# Side-chain swaps in a minibinder for a Tumebacillus Nudix hydrolase domain

A tryptophan near the C-terminus marks the binding site on the target, a Nudix hydrolase domain-containing protein from Tumebacillus. It lies in a β-strand whose backbone pairs with the first strand of an 84-residue minibinder, while two of the binder's helices cover the largely hydrophobic surface alongside.

Target sequence: MKVINKIRAMNLAFLFNGDDVLMIHRGAHKKIWPNKWSGVGGNVETHEYQNLAESVLREIREETGITPEQVIDLSQRYLIFRQWDDELRQLYVYFGRTTTREIIQTDEGVLKWISRNEWLDLDLIPTNRVMIEHYLQHEQERTVFMSVHTDDDSSPNWIRMNN

Starting binder: KIFDINMTAEDIRQLLILSPGAYKIELPEEQRKALYKAQSDFVKAVKKADSPEAAKKAWSDFKSSFRSLYSNYEQLLAERERRR

Predicted structure:
Amino acid sequence: MKVINKIRAMNLAFLFNGDDVLMIHRGAHKKIWPNKWSGVGGNVETHEYQNLAESVLREIREETGITPEQVIDLSQRYLIFRQWDDELRQLYVYFGRTTTREIIQTDEGVLKWISRNEWLDLDLIPTNRVMIEHYLQHEQERTVFMSVHTDDDSSPNWIRMNN
Amino acid sequence: KIFDINMTAEDIRQLLILSPGAYKIELPEEQRKALYKAQSDFVKAVKKADSPEAAKKAWSDFKSSFRSLYSNYEQLLAERERRR
């Protein structure tokens, strides 16, 4: 592994309405993972480290138009460390539900409601795929899971938080 | 594999506060470098872990590192607040 020279805190959210999950099909112009599918998310901004849930809600609103009042049961389910090259990303992953399916498209990519039965059929960003596979097998567990990923790691070790 | 580790909400909060961009005051350069090394070592150890004992050691070593840095950060922040 290369020496880490950069650390970045990021959020990721998966929002359900019924049995459908809101996903972004990333545009072909994106520098990283063009044309792949991911949840909603972005960088944690300087003033948001004291309340990551608010950071996630800001990203949700900016990328989808769904307001904080329309998001319910939002909670962190994963913490993922991902490294490639000299950058370590700390990915704080939230799951929740929405009271609406109304969305506003942006130039970030194309938003679609995807059936959970077709979720793994998407061409997913690798980190998302590995985590979604784990989530579907451990959905009933309310604890936070932690793992370390590389882009080619399909079977990471998972750490379950015991309070 | 799934390893059970005693990781508390307070442990995660302390790590978050030490994340880049979270600082209310800047950490000294040597302490920032120590945090980067500790995270790199933790990542390597978790990836290689083949037993619960190895995973617990990786976490224990990482926790010891960031708790020390967090205690120093708290002291520096408290000193700044007293001067106001």
């Amino acid at each position: 592994m290369k020496v880490i020279n950069k650390i970045r805190a990021m959020n990721l959210a998966f929002l359900f309405n019924g049995d459908d999950v809101l996903m972004i099909h990333r545009g072909a112009h994106k520098k990283i993972w063009p044309n792949k599918w991911s949840g909603v998310g972005g960088n944690v901004e300087t003033h948001e480290y004291q309340n990551l849930a608010e950071s996630v809600l800001r990203e949700i609103r900016e990328e989808t138009g769904i307001t904080p009042e329309q998001v319910i049961d939002l909670s962190q389910r994963y913490l993922i460390f991902r490294q490639w090259d000299d950058e370590l990303r700390q990915l704080y992953v939230y799951f929740g539900r929405t009271t609406t399916r109304e969305i506003i498209q942006t130039d970030e990519g194309v938003l679609k409601w995807i059936s959970r039965n077709e979720w793994l059929d998407l061409d997913l960003i690798p980190t998302n795929r590995v985590m979604i596979e784990h989530y579907l097998q451990h959905e009933q567990e309310r604890t936070v899971f932690m793992s370390v990923h590389t882009d080619d790691d399909s079977s990471p070790n998972w750490i379950r938080m015991n309070n | 594999k799934i390893f059970d580790i005693n990781m508390t909400a307070e442990d995660i909060r302390q790590l978050l506060i030490l994340s880049p961009g979270a600082y209310k005051i800047e950490l000294p350069e040597e302490q920032r470098k120590a945090l980067y090394k500790a995270q790199s070592d933790f990542v390597k150890a978790v990836k290689k872990a083949d037993s619960p004992e190895a995973a617990k050691k990786a976490w224990s070593d990482f926790k010891s590192s960031f708790r020390s840095l967090y205690s120093n950060y708290e002291q520096l922040l408290a000193e700044r607040e007293r001067r106001r």

All structures and outcomes here are computed, with each verdict resting on a predicted interface and none on an experiment. Each design is made from, and compared with, the parent sequence, meaning the best binder up to that point.

## 1. K1I and D4Y

Binder K1, just ahead of the strand, shares a backbone hydrogen bond with that tryptophan, target W158. Binder D4, within the strand, forms a salt bridge with target R160. Applied together, K1I and D4Y are predicted to be detrimental to binding.

No reliable pose emerges, so the new contacts are unknown. Tyrosine cannot replace the negative charge facing R160, which is a plausible cause, but the effects of the two swaps cannot be separated. Neither is kept.

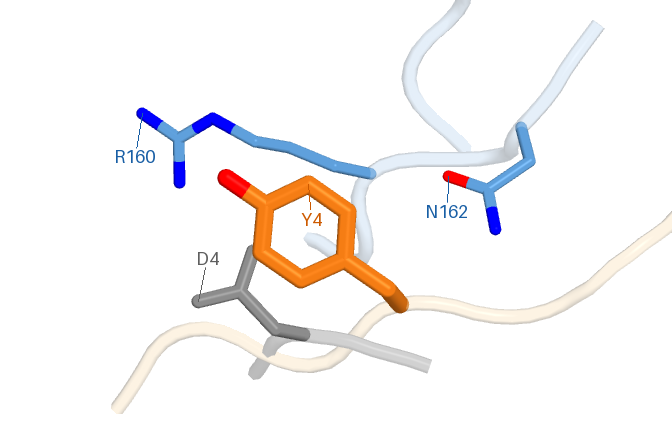
D4Y near target R160 and N162, with the old side chain in gray, the new one in orange and target residues in blue. Dashes in these pictures mark polar contacts in a single prediction; the description keeps to bonds found in a majority of the models.

## 2. F3E

Binder F3 rests against target N157, and its backbone hydrogen-bonds with target W158 and R160. Against this target, F3E is a probable impairment.

The complex cannot be modelled with confidence. Glutamate has the same backbone groups, so the loss presumably comes from the side chain: a flexible, charged group replaces a ring that packs well and suits a β-strand. F3 stays.

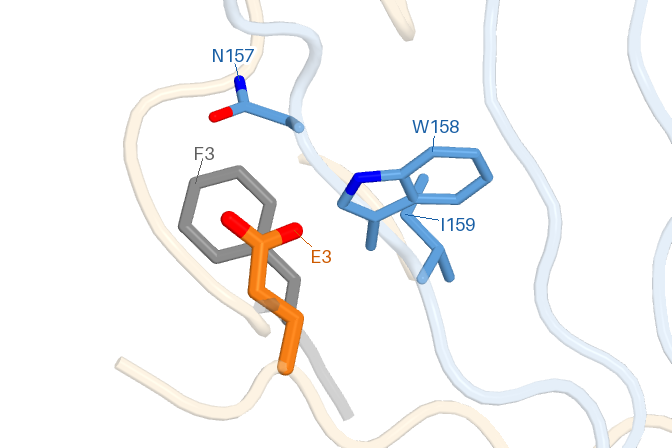
F3E beside target N157, W158 and I159.

## 3. K47R

Binder K47, at the end of the second helix, hydrogen-bonds to target T150. Predicted affinity for the K47R variant stays about the same.

The arginine lies against target V148, forms a salt bridge with D153 and makes a backbone hydrogen bond to N157. These contacts seem only to compensate for the lost bond to T150, suggesting that either long, basic side chain will serve. The parent sequence is unchanged.

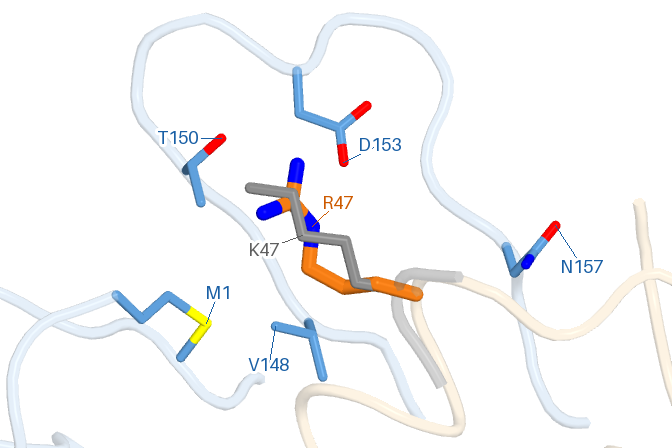
K47R among target M1, V148, T150, D153 and N157.

## 4. L15S and P20V

Both swaps fall in the binder's first helix, where L15 grazes target F81 and P20 leans on target I7. For the binder carrying L15S and P20V, the modelled association is favored over that of the parent sequence.

S15 makes no lasting target contact. V20 packs against target Y49, which binder S19 no longer does. Replacing proline may relax the helix and present a useful hydrophobic group to the tyrosine, although this design alone cannot assign credit. Both swaps enter the parent sequence.

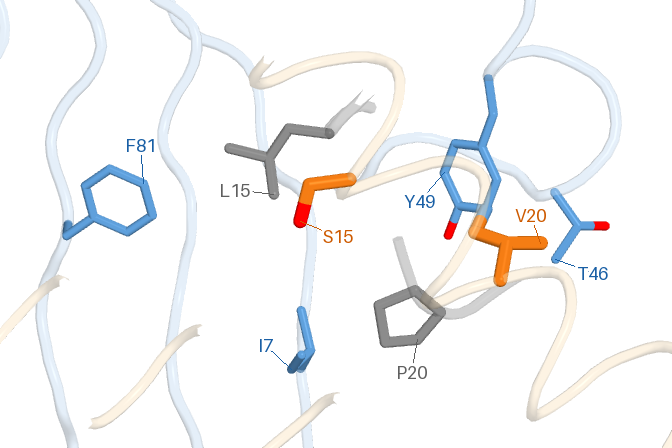
P20V and L15S with target I7, T46, Y49 and F81.

## 5. A9G and I12V

Binder A9, early in the first helix, brushes target Q76 and M161, while binder I12 now sits against target L79. Carrying A9G and I12V, the binder is expected to bind much like the parent sequence.

G9 only skims target N163, and V12 packs on target M161. Farther away, binder K47 stops packing on target T150. Position 9 has little contact to lose, and valine preserves branched, hydrophobic character at position 12, which may explain the tolerance. The pair is set aside.

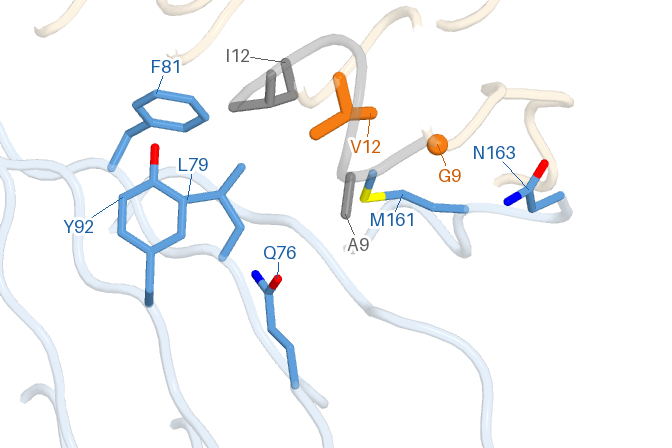
I12V and A9G with target Q76, L79, F81, Y92, M161 and N163.

## 6. F3K

This swap returns to binder F3, with its ring on target N157 and its backbone paired with target W158 and R160. What F3K produces, by prediction, is far weaker binding.

Again there is no dependable pose. Since both charges fare poorly here, the shared problem is more likely the loss of a hydrophobic, strand-favoring residue than the sign of the charge. F3 is retained.

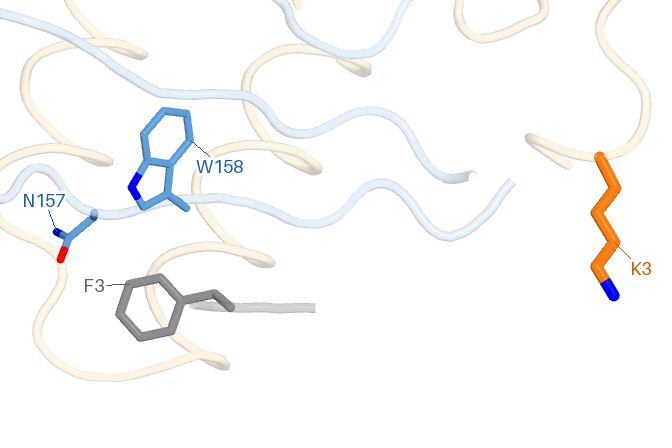
F3K near target N157 and W158, with the variant laid onto the earlier design's pose.

## 7. S19D

In the parent sequence, binder S19 in the first helix lies against target I7. Applied to this binder, S19D is predicted to be neutral for binding.

The aspartate makes only glancing contact with I7, and binder K47 loses its packing on target T150. The serine's contact apparently contributes little in this setting, and the carboxylate finds no partner. The swap is not carried forward.

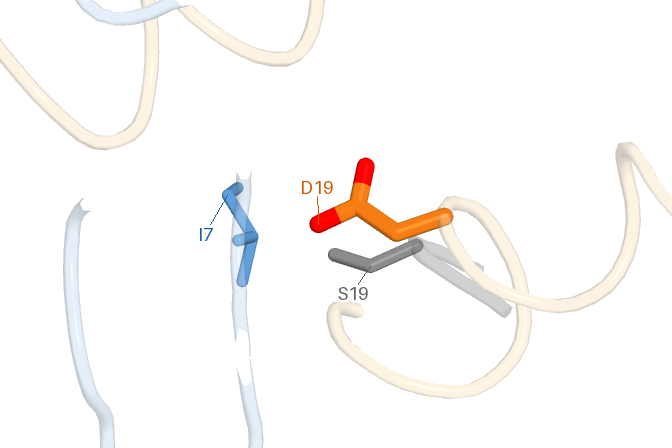
S19D next to target I7.

## 8. M7H

Binder M7, toward the end of the strand, packs against two target methionines, M146 and M161. On this target, M7H is a probable wash.

The histidine gives up that packing but forms a backbone hydrogen bond with target N162. Binder I5 picks up target M161, and binder A9 gains packing on target V144 and a backbone bond with N162, while binder Y36 loses target I4. The gains and losses appear to cancel, and M7 stays.

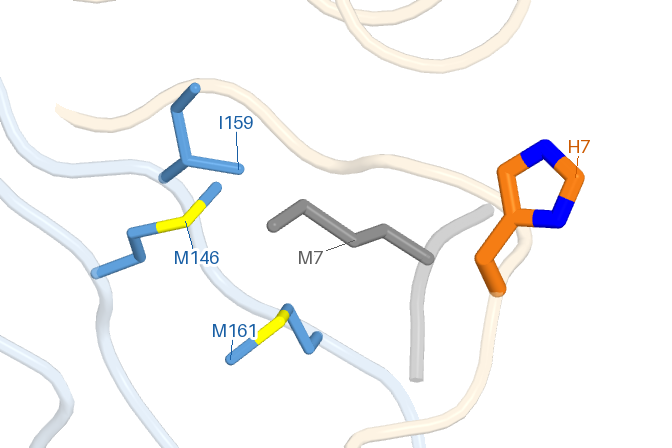
M7H beside target M146, I159 and M161.

## 9. M7L

Leucine is the next replacement for binder M7, the strand residue that contacts target M146 and M161. Predicted affinity for the M7L variant is essentially unchanged.

L7 keeps M161, loses M146 and adds the backbone hydrogen bond with target N162. A hydrophobic side chain of similar size seems to make an even trade, so the parent sequence stands.

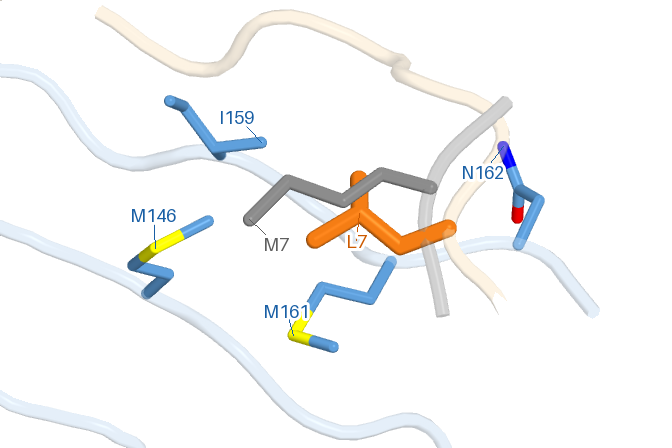
M7L with target M146, I159, M161 and N162.

## 10. A9R and V20A

In the first helix, binder A9 has only marginal contact with target Q76 and M161, and binder V20 rests on target Y49. With A9R and V20A, the computed association is on par with that of the parent sequence.

R9 scarcely reaches target N163. A20 still packs on Y49, and binder S19 regains a hydrogen bond to target Q90. Unless the swaps offset each other, position 9 is permissive and a methyl group suffices at position 20. Neither is adopted.

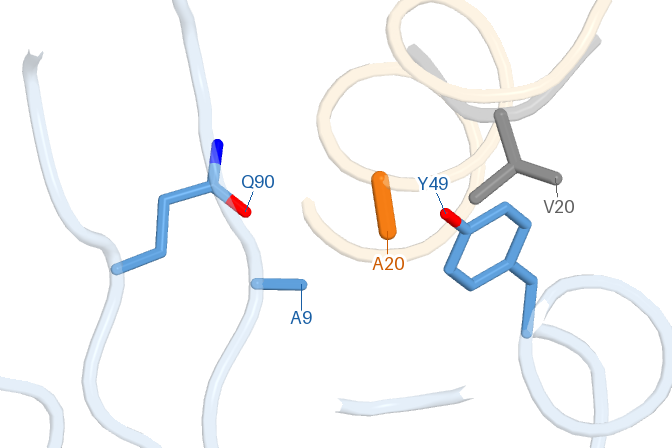
V20A with target A9, Y49 and Q90, with the old binder laid onto the new pose.

## 11. V20M and F42R

Binder V20 contacts target Y49 from the first helix, and binder F42 contacts target M146 from the second. Carrying V20M and F42R, the binder is predicted to bind worse than the parent sequence.

M20 stays on Y49, R42 lies against target F81, and binder W59 gains contact with F81 and M146. However, binder L16 leaves target Y92, binder V43 leaves F81, and binder Q39 loses its hydrogen bond to target Q90. A charge in this hydrophobic patch is a likely cost, though the longer methionine could also displace the helices. Both swaps are dropped.

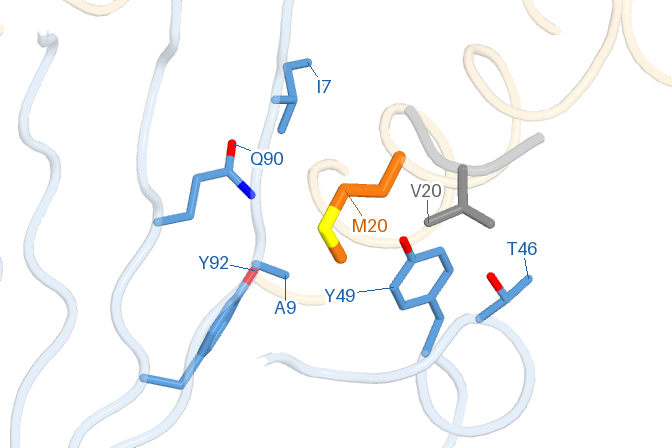
V20M among target I7, A9, T46, Y49, Q90 and Y92.

## 12. M7A

Binder M7, still packed against target M146 and M161, is now cut back to alanine. For M7A, the predicted result is tighter binding.

A7 makes the backbone hydrogen bond with target N162. Binder I5, A9 and I17 gain packing on target M161, V144 and L52, respectively, while binder L16 loses target Y92. Histidine and leucine make the same backbone bond without benefit, so that bond alone does not explain the result. The smaller side chain may let the neighboring residues settle more closely. M7A joins the parent sequence.

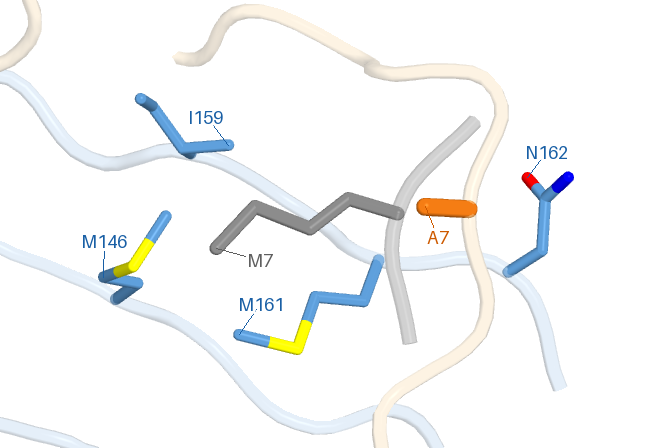
M7A with target M146, I159, M161 and N162.

## 13. S15L

Binder S15, in the first helix since design 4, has no persistent contact with the target. Restoring the original leucine with S15L is predicted to be strongly beneficial for binding.

L15 packs against target F81, and the pose shifts. Binder I5 gains target M146 and a backbone hydrogen bond with target N162, and binder A7 reaches target M161. Binder A9, R13 and L16 lose target V144, L52 and F81, respectively.

Leucine probably covers the aromatic ring as serine cannot, and it also favors a helix. This hints that P20V supplies the gain in design 4, although the surrounding sequence differs. S15L is carried forward.

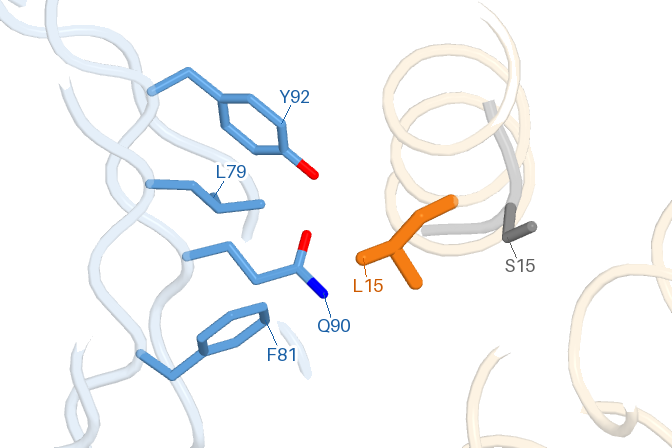
S15L with target L79, F81, Q90 and Y92.

## 14. I17V

Binder I17, in the first helix, now packs against target Y49. For binding to the target, I17V is probably a wash.

Valine keeps the same contact, so the extra carbon of isoleucine appears dispensable. The parent sequence keeps I17.

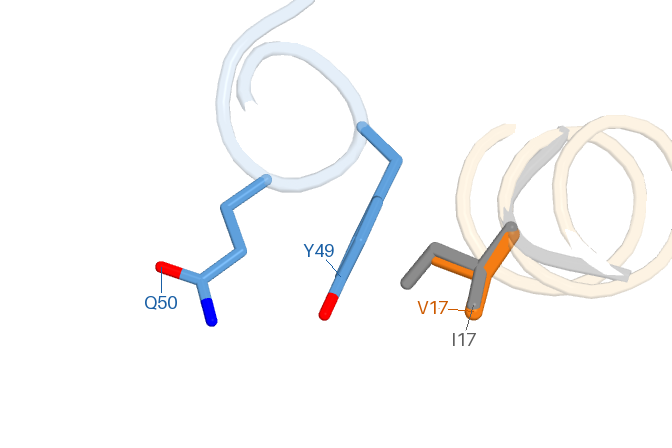
I17V near target Y49 and Q50.

## 15. K47D

At the end of the second helix, binder K47 both packs on and hydrogen-bonds to target T150. Predicted affinity for the K47D variant goes down.

The aspartate loses these contacts and puts a negative charge close to target D153. Repulsion is a likely explanation, consistent with the tolerance for arginine, which pairs with that same acid. K47 is retained.

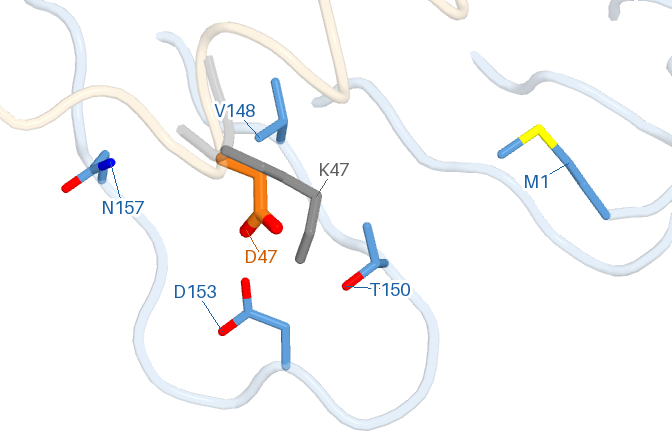
K47D among target M1, V148, T150, D153 and N157.

## 16. Y36L

Binder Y36, in the second helix, lies along target I4, N5, K6 and I7. For the binder carrying Y36L, the modelled association is disfavored relative to the parent sequence.

Leucine touches the same residues, and binder V43 gains target L88, so the contacts do not account for the decline. The broad ring may simply cover this stretch more fully. Y36 stays.

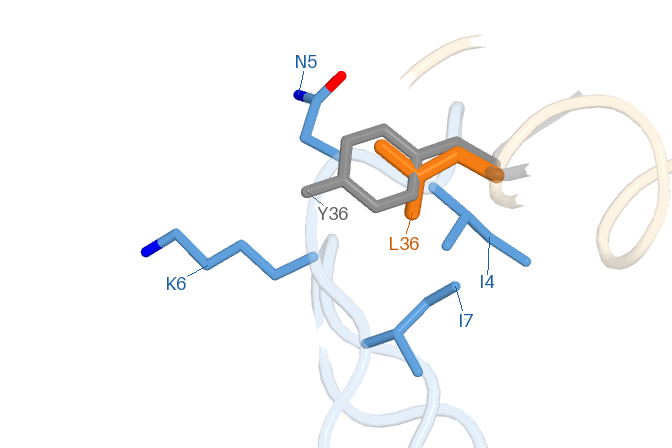
Y36L against target I4, N5, K6 and I7.

## The best design and what the target favors

Design 13 is the best overall. It differs from the start only by M7A and P20V, yet it has a confidently modelled interface and is predicted to bind far better.

Final binder: KIFDINATAEDIRQLLILSVGAYKIELPEEQRKALYKAQSDFVKAVKKADSPEAAKKAWSDFKSSFRSLYSNYEQLLAERERRR

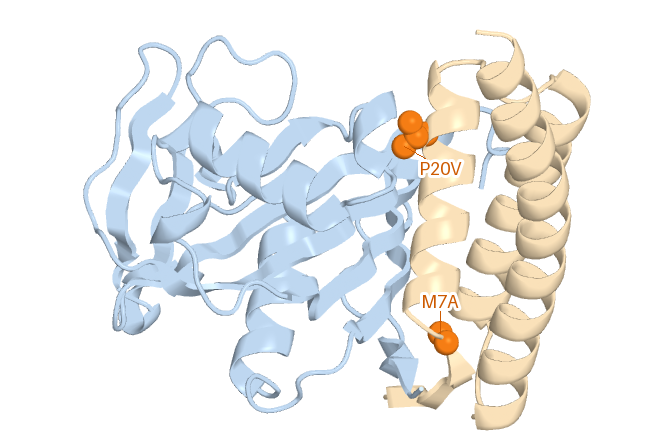
The final complex, with the target in pale blue, the binder in pale orange and the side chains that differ from the start as orange spheres.

The predictions favor a binder strand paired with target W158, R160 and N162. Along it, they support aromatic F3, hydrophobic I5 against target M146, I159 and M161, and a small alanine at position 7. Binder D4 complements target R160, although its contribution is never isolated.

In the first helix, the clearest preference is for leucine over serine at position 15, against target F81. Binder L16, I17 and V20 gather around target Y49, and modest nonpolar side chains appear sufficient at positions 17 and 20. Positions 9 and 19 tolerate the swaps tried, as does position 12 with valine.

In the second helix, the models favor tyrosine at position 36 along the target's N-terminal stretch, and lysine or arginine at position 47 near target T150 and D153. Between them, binder Q39 hydrogen-bonds to target Q90, while F42, V43 and V46 cover target F81, V148 and I159. The predictions argue against either charge at position 3, an acid at 47, leucine at 36, and the combinations K1I with D4Y and V20M with F42R.